User: How does this 68-residue minibinder sit on its target, the Aphanomyces protein Aste57867_10850?
Target: MFAKQYNNTAATFVFGWNNFLCPSSWLQQTITMRPNLLLHPTQRSLLDAIDTSIVTVLSQARSLGSVVVVYDDSMSQLEQLCTYYFPQCTRLFCAASDIAFVPHTPHGLNAIHQTKAMVFGASSLRQNCICVAPDAVRRGKFVSTPTAWPSMAQVLHHLSVLGQGLLSHVAQYHAALDICL
Starting design: MEKITFRKVEIKPDGKELIQEIIEKDGTIYVDITQKDGENVYPYRVRVEDEEAAFDFIPHSLDMWLNQ

Co-folded model of the target and the binder:
Amino acid sequence: MFAKQYNNTAATFVFGWNNFLCPSSWLQQTITMRPNLLLHPTQRSLLDAIDTSIVTVLSQARSLGSVVVVYDDSMSQLEQLCTYYFPQCTRLFCAASDIAFVPHTPHGLNAIHQTKAMVFGASSLRQNCICVAPDAVRRGKFVSTPTAWPSMAQVLHHLSVLGQGLLSHVAQYHAALDICL
Amino acid sequence: MEKITFRKVEIKPDGKELIQEIIEKDGTIYVDITQKDGENVYPYRVRVEDEEAAFDFIPHSLDMWLNQ
């Protein structure tokens, strides 16, 4: 029994949605300040590029192992956001995608820490994971960004870095990792 | 403020580059990884426990990059 669990080659990738995959605070502030704003072609182009990049990164991770996405708000708010701003991402909610969506709460995070997880997210996600499972996280793998409220361009940039082999490297490295994008 | 204590550059036949640097900043040791593909640059920084861990990471990172 332990040999099967020990020899599990599937990695578990945990991605924060808010302010890591998606420039959620920047986008929400923009929408709130200008609620009737029609999207400028440049803004739509960046959102389309981010949409494609999210799907690319999550698909790469899924080819390497299990994928979990942690969201701050509600699942219905996440789905609505994707419908309007990231239509390619809407396919991620289908059961066929085999991606788990988990709320950013102690209960949701505690379930993640019962597995070997590699955490990709804003600094708050790492901090909250440490609070829930401090002993397991000491040997963990963490990838974060220095910017708390990244812009669309900043998100697109760090997603492009993730897409250049970093996911495979993190999964295969034999020890703990603490990476800043 | 930052001090580069080691630098290694590897170039593939197709011109892609891997730049690895050991950085010391305020008592903390980092490995800075930069992949270049033409004009595209993909940097990230790895925090390591000490210089020994940095030298352990570097050959692994190179091996992973060579097999992409």
């Amino acid at each position: 029994m332990f040999a099967k669990q020990y020899n599990n080659t599937a990695a578990t990738f945990v991605f924060g949605w808010n302010n890591f995959l998606c420039p959620s605070s920047w986008l929400q502030q923009t929408i709130t300040m200008r609620p009737n704003l029609l999207l400028h072609p440049t803004q739509r182009s960046l959102l389309d590029a981010i949409d494609t990049s999210i799907v690319t990164v999550l698909s790469q991770a899924r080819s390497l192992g299990s994928v979990v996405v942690v969201y701050d708000d509600s699942m219905s708010q996440l789905e609505q956001l994707c419908t309007y701003y990231f239509p390619q991402c809407t396919r991620l909610f289908c059961a066929a995608s085999d991606i788990a969506f988990v709320p950013h709460t102690p209960h949701g995070l505690n379930a993640i820490h019962q597995t070997k997880a590699m955490v990709f997210g804003a600094s708050s996600l790492r901090q909250n994971c440490i609070c829930v499972a401090p002993d397991a996280v000491r040997r963990g793998k963490f990838v974060s960004t220095p910017t708390a409220w990244p812009s669309m361009a900043q998100v697109l940039h760090h997603l492009s870095v993730l897409g250049q082999g970093l996911l495979s490297h993190v999964a295969q490295y034999h020890a703990a990792l603490d990476i800043c994008l | 403020m930052e001090k580069i204590t080691f630098r290694k550059v590897e170039i593939k036949p197709d011109g892609k580059e891997l730049i690895q640097e050991i950085i010391e900043k305020d008592g903390t040791i980092y490995v800075d990884i930069t992949q270049k593909d033409g004009e595209n640059v993909y940097p990230y920084r790895v925090r390591v426990e000490d210089e020994e861990a940095a030298f352990d990471f570097i050959p692994h990172s190179l091996d992973m990059w060579l097999n992409q």

Reply: The binder's fourth strand pairs with a target strand, through backbone hydrogen bonds from Arg45 and Arg47 to target Cys180 and Asp178. Binder Tyr42, Tyr44 and Val46 cover a largely hydrophobic patch, while the binder's helix lies against target Ser168, His169, Gln172 and Tyr173. All structures and outcomes here are computed, and none is measured.

User: Call the best design so far the template. What do Q35R and Y44F do to its binding?

Reply: Predicted binding falls sharply. On the binder's third strand, Arg35 keeps the hydrogen bond to target Gln164's backbone. Binder Phe44, lacking a hydroxyl, loses the bond to target His169, along with contacts to Val161 and Leu181. This trial cannot apportion the blame.

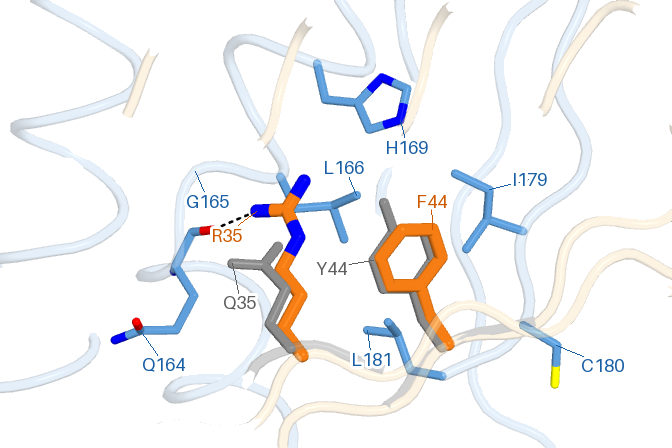
Y44F and Q35R near target Gln164, His169 and Ile179, with old side chains gray, new ones orange and target residues blue. Here and below, any dashes link polar atoms that lie close in one sampled model; the discussion ignores those that don't recur across predictions.

User: Assume F57M and M64V are introduced. Does binding drop?

Reply: Yes, it is predicted to drop. On the binder's helix, position 57 loses target Leu177 and position 64 loses target Gln172. The smaller side chains may cover this surface less well, despite new contacts elsewhere.

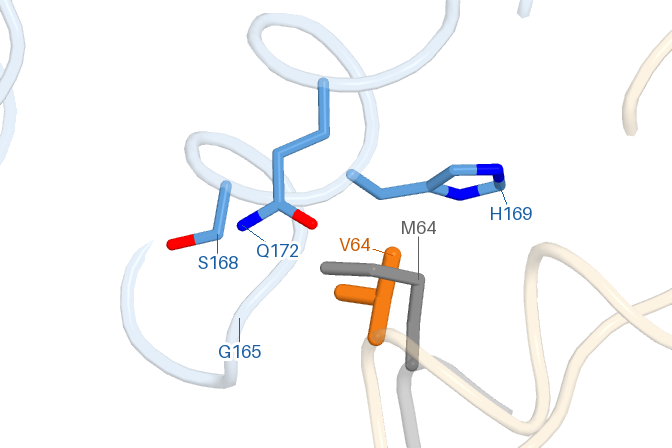
M64V beside target Ser168, His169 and Gln172.

User: Does F57W outperform the template?

Reply: No, it is predicted to underperform badly. The larger ring keeps target His169, Tyr173 and Leu177 and adds Leu166 and Ile179, but binder Tyr42 loses target Val161 and Gln164. In this setting, the bulk may disturb the fit elsewhere.

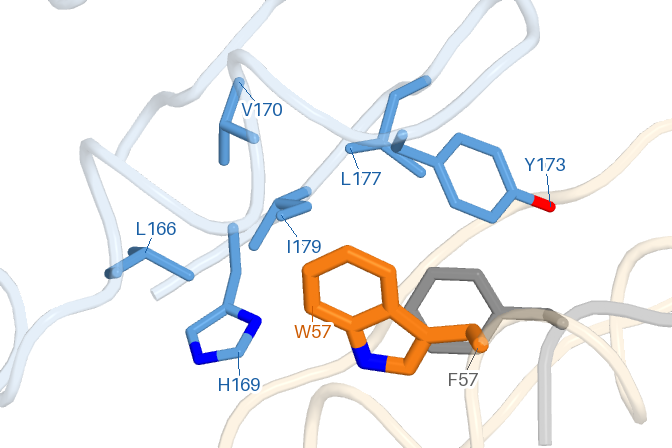
F57W among target Leu166, Tyr173, Leu177 and Ile179.

User: Summarise the effect of V46Y, R47N, H60Y and M64L.

Reply: Predicted binding is greatly reduced. The original residues touch target Ile179, Asp178, Tyr173 and His169, respectively. The variant cannot be placed reliably, so there are no new contacts to explain the loss.

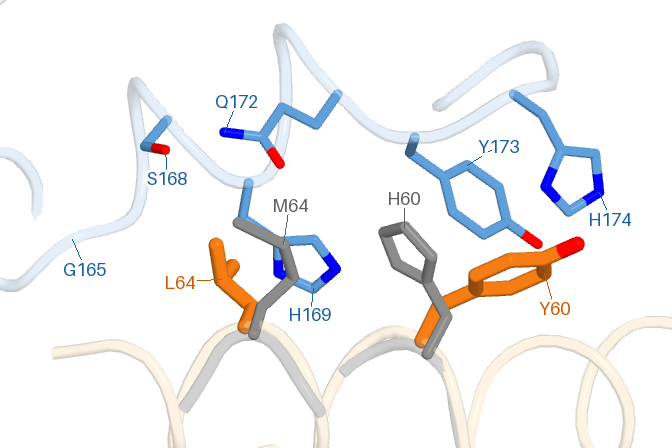
M64L and H60Y, laid onto the earlier design's pose, near target His169, Gln172 and Tyr173.

User: Suppose Y44S is made. Does binding fall?

Reply: Yes, a steep fall is predicted, and no dependable binding arrangement emerges. Binder Tyr44 spans target Val161, Leu166, Ile179 and Leu181 and bonds to His169. Serine is probably too small and polar to cover that patch.

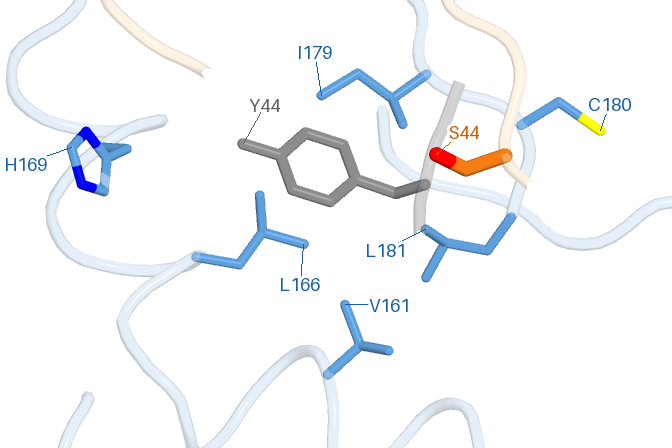
Y44S facing target Val161, Leu166, His169 and Ile179.

User: Do R45K, H60V, S61A and Q68S together beat the template?

Reply: No, they are predicted to do far worse. Binder Lys45 keeps the backbone bond to target Cys180. Binder Val60 trades target Tyr173 for His169, which binder position 61 no longer grazes, and binder Ser68 settles against target Gln164. The whole binder shifts, and no single replacement can be blamed.

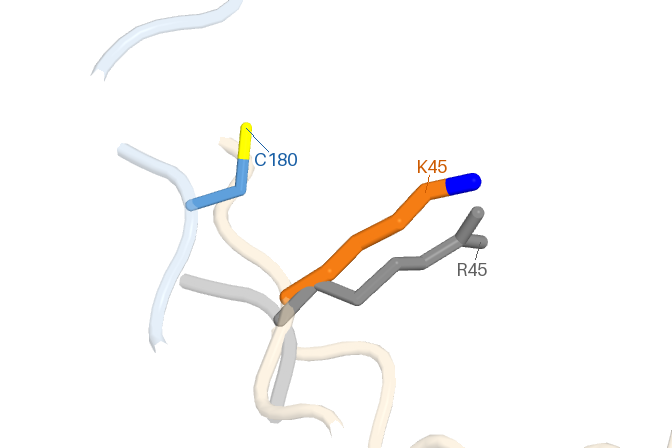
R45K beside target Cys180.

User: What is the consequence of H60F?

Reply: Predicted binding is enhanced, and this becomes the template. Binder His60 touches only target Tyr173, whereas phenylalanine also reaches His169 and Gln172. Broader coverage by a nonpolar ring plausibly outweighs binder Phe57's lost contact with target His169.

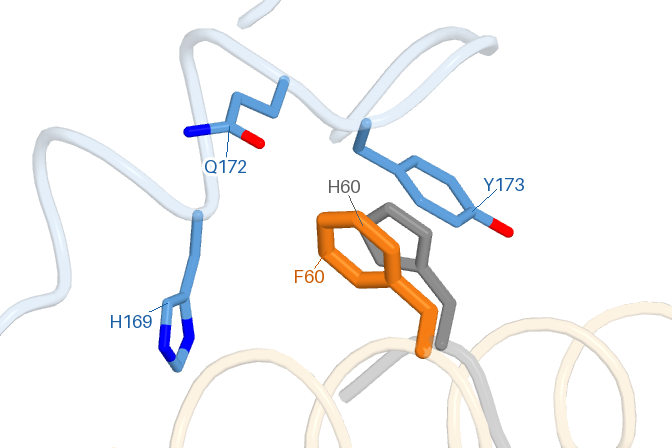
H60F against target His169, Gln172 and Tyr173.

User: If R45L is introduced, does binding drop?

Reply: No, it is predicted to stay about level, and the template keeps Arg45. The bond to target Cys180 survives. It uses the backbone, which probably explains why the side chain matters little.

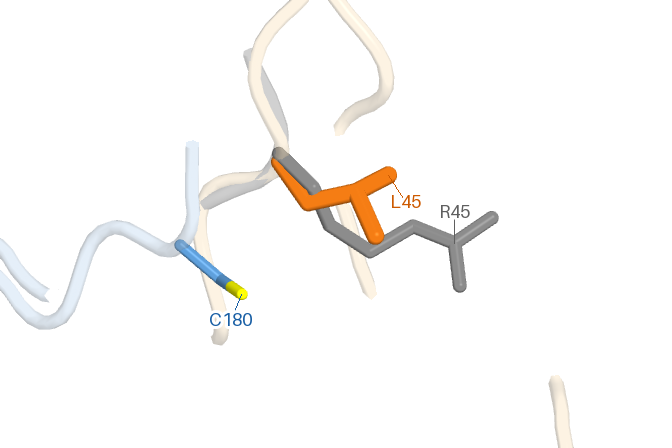
R45L beside target Cys180.

User: Does F57H with F60S outperform the template?

Reply: No, it is predicted to underperform. Binder His57 keeps target Tyr173 but loses Leu177. Binder Ser60 still touches target Tyr173 and bonds to His169, but loses Gln172. The new bond seems not to repay the lost nonpolar surface.

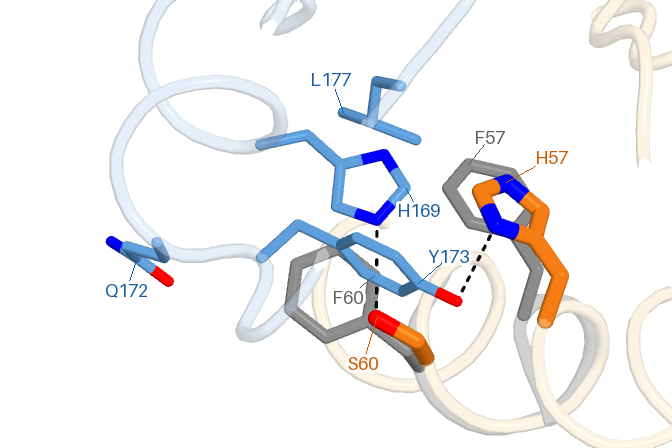
F60S and F57H near target His169, Tyr173 and Leu177.

User: Summarise what F60M does.

Reply: Predicted binding is much weaker. Methionine keeps target Tyr173 but exchanges His169 and Gln172 for His174. Binder Asp56 also loses its hydrogen bonds to target Tyr173 and His174. A flexible chain may brace this region less well than a ring.

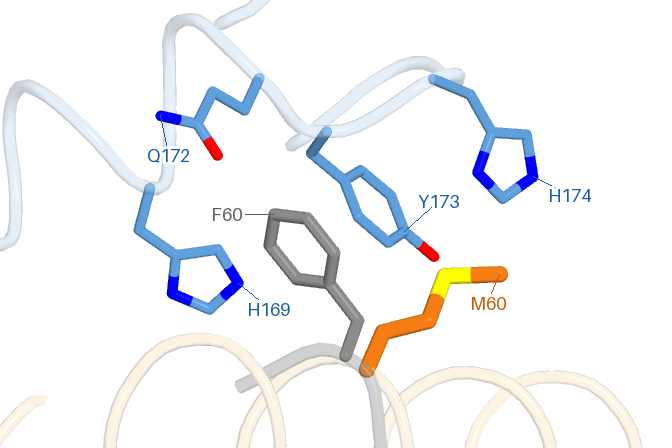
F60M near target His169, Gln172, Tyr173 and His174.

User: Assume Q35R, Y42F, V46I and F60Y are combined. Does binding decline?

Reply: Yes, a large decline is predicted. The template's residues reach target Gln164, Val161, Ile179 and Tyr173, respectively, but the variant's placement is too uncertain to show what gives way.

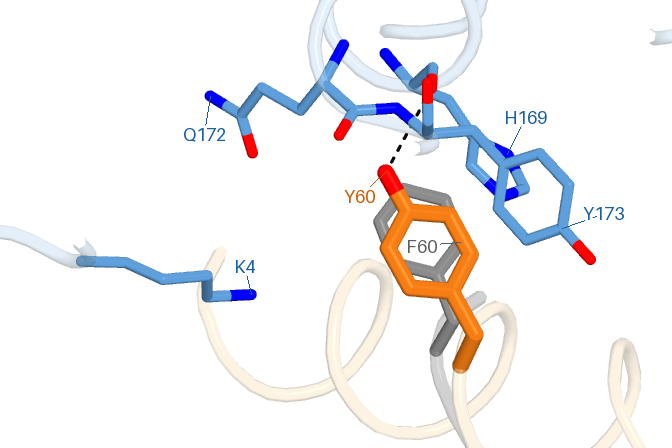
F60Y near target Lys4, His169, Gln172 and Tyr173.

User: Does M64N improve on the template?

Reply: No, it is predicted to fall far behind. Methionine lies across target Ser168, His169 and Gln172, while the shorter, polar asparagine reaches only His169. Binder Asp56 loses both hydrogen bonds too, suggesting that Met64 helps seat the helix.

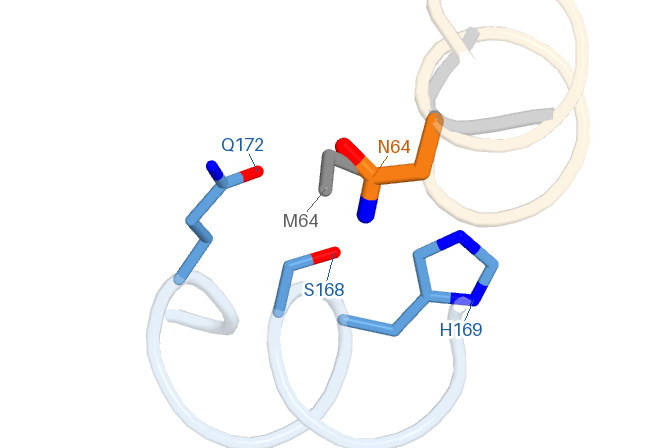
M64N beside target Ser168, His169 and Gln172.

User: What does Q35R do alone?

Reply: It greatly reduces predicted binding. Arginine keeps the bond to target Gln164's backbone and adds one to His169, so the contacts do not explain the result. This replacement might also account for the earlier loss alongside Y44F.

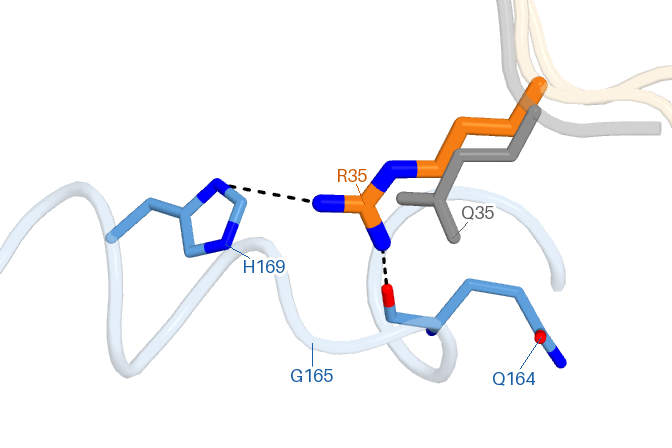
Q35R near target Gln164, Gly165 and His169.

User: Suppose V41E and V46L are introduced. Does binding drop?

Reply: No, it is predicted to rise, and both enter the template. Binder position 41 only grazes target His157 either way. Binder Leu46 extends valine's contact with target Ile179 to Leu177 and Asp178. Its longer hydrophobic side chain may suit that strand, though neither replacement is tested alone.

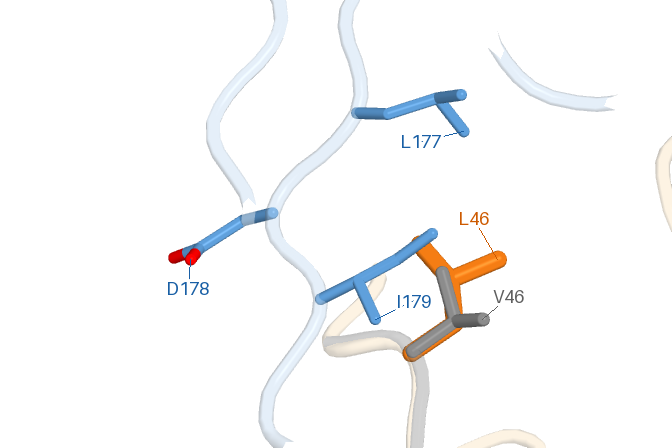
V46L against target Leu177, Asp178 and Ile179.

User: Do Q35K, P43A, L46N and F60H outperform the template?

Reply: No, they are predicted to underperform by a wide margin. Binder Lys35 loses the bond to target Gln164, and binder Ala43 leaves target His157. Binder Asn46 gives up target Leu177 while bonding to Asp178's backbone, and binder His60 turns from target His169 and Gln172 toward His174. The binder also shifts, obscuring individual effects.

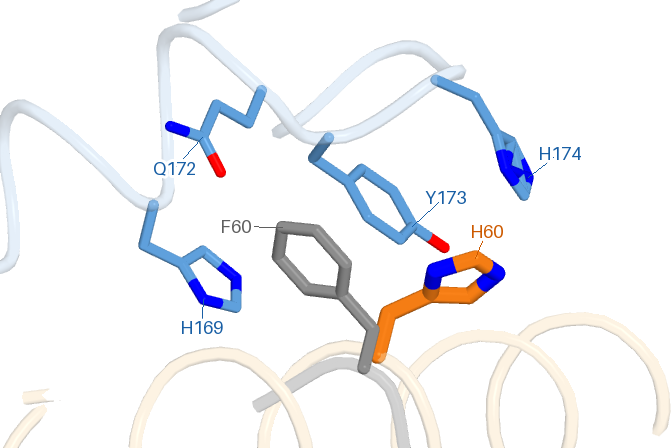
F60H near target His169, Gln172, Tyr173 and His174.

User: Summarise the effect of I33V, F57W, F60H and D63K.

Reply: Predicted binding is enhanced, and all four are kept. Binder Trp57 adds target His169 to its contacts with Tyr173 and Leu177. Binder His60 keeps target Gln172 and Tyr173 and bonds to His169's backbone. Binder positions 33 and 63 make no lasting target contact before or after. Since F57W alone fares badly in the starting design, its surroundings probably matter, but no single replacement earns the credit.

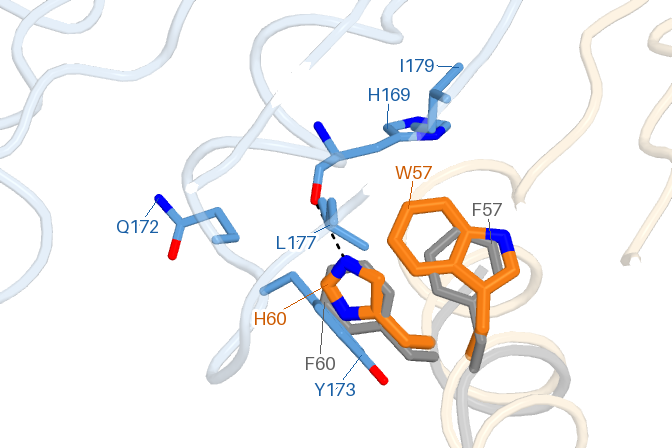
F60H and F57W near target His169, Gln172, Tyr173 and Leu177.

User: Which design is best overall?

Reply: It carries I33V, V41E, V46L, F57W and D63K, with position 60 back to histidine. It is predicted to bind far better than the start, with a confidently modelled interface.
Final design: MEKITFRKVEIKPDGKELIQEIIEKDGTIYVDVTQKDGENEYPYRLRVEDEEAAFDWIPHSLKMWLNQ

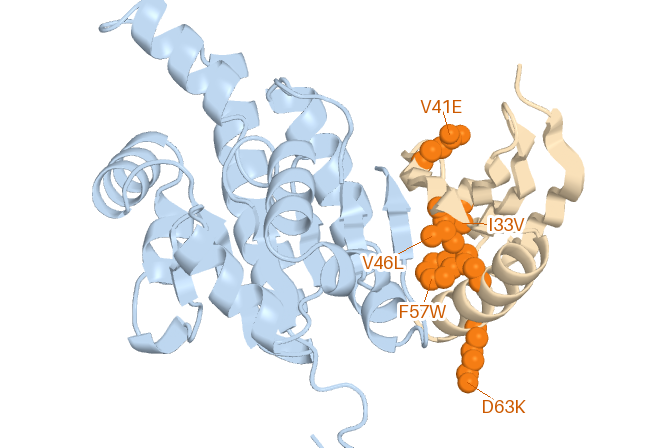
The final complex, with the target pale blue, the binder pale orange and side chains that differ from the start as orange spheres.

User: What does this target want from a binder?

Reply: The predictions favor a strand that pairs with target Cys180 and Asp178 through the backbone of binder positions 45 and 47. Position 45 tolerates leucine, while Arg47 adds a salt bridge to target Asp178. Alongside, they favor substantial ring or hydrophobic side chains, with binder Tyr42, Tyr44 and Leu46 covering target Val161, Leu166, Leu177 and Ile179.

On the binder's helix, they favor rings at 57 and 60 around target Tyr173: two phenylalanines or, in a suitable background, tryptophan with histidine. These are flanked by binder Asp56, bonding to target Tyr173 and His174, and the long, nonpolar binder Met64. Binder Gln35 supplies a neutral hydrogen bond to target Gln164.

They disfavor arginine at binder position 35, serine at 44, methionine at 60 and asparagine at 64. Extra contacts alone do not ensure better predicted binding.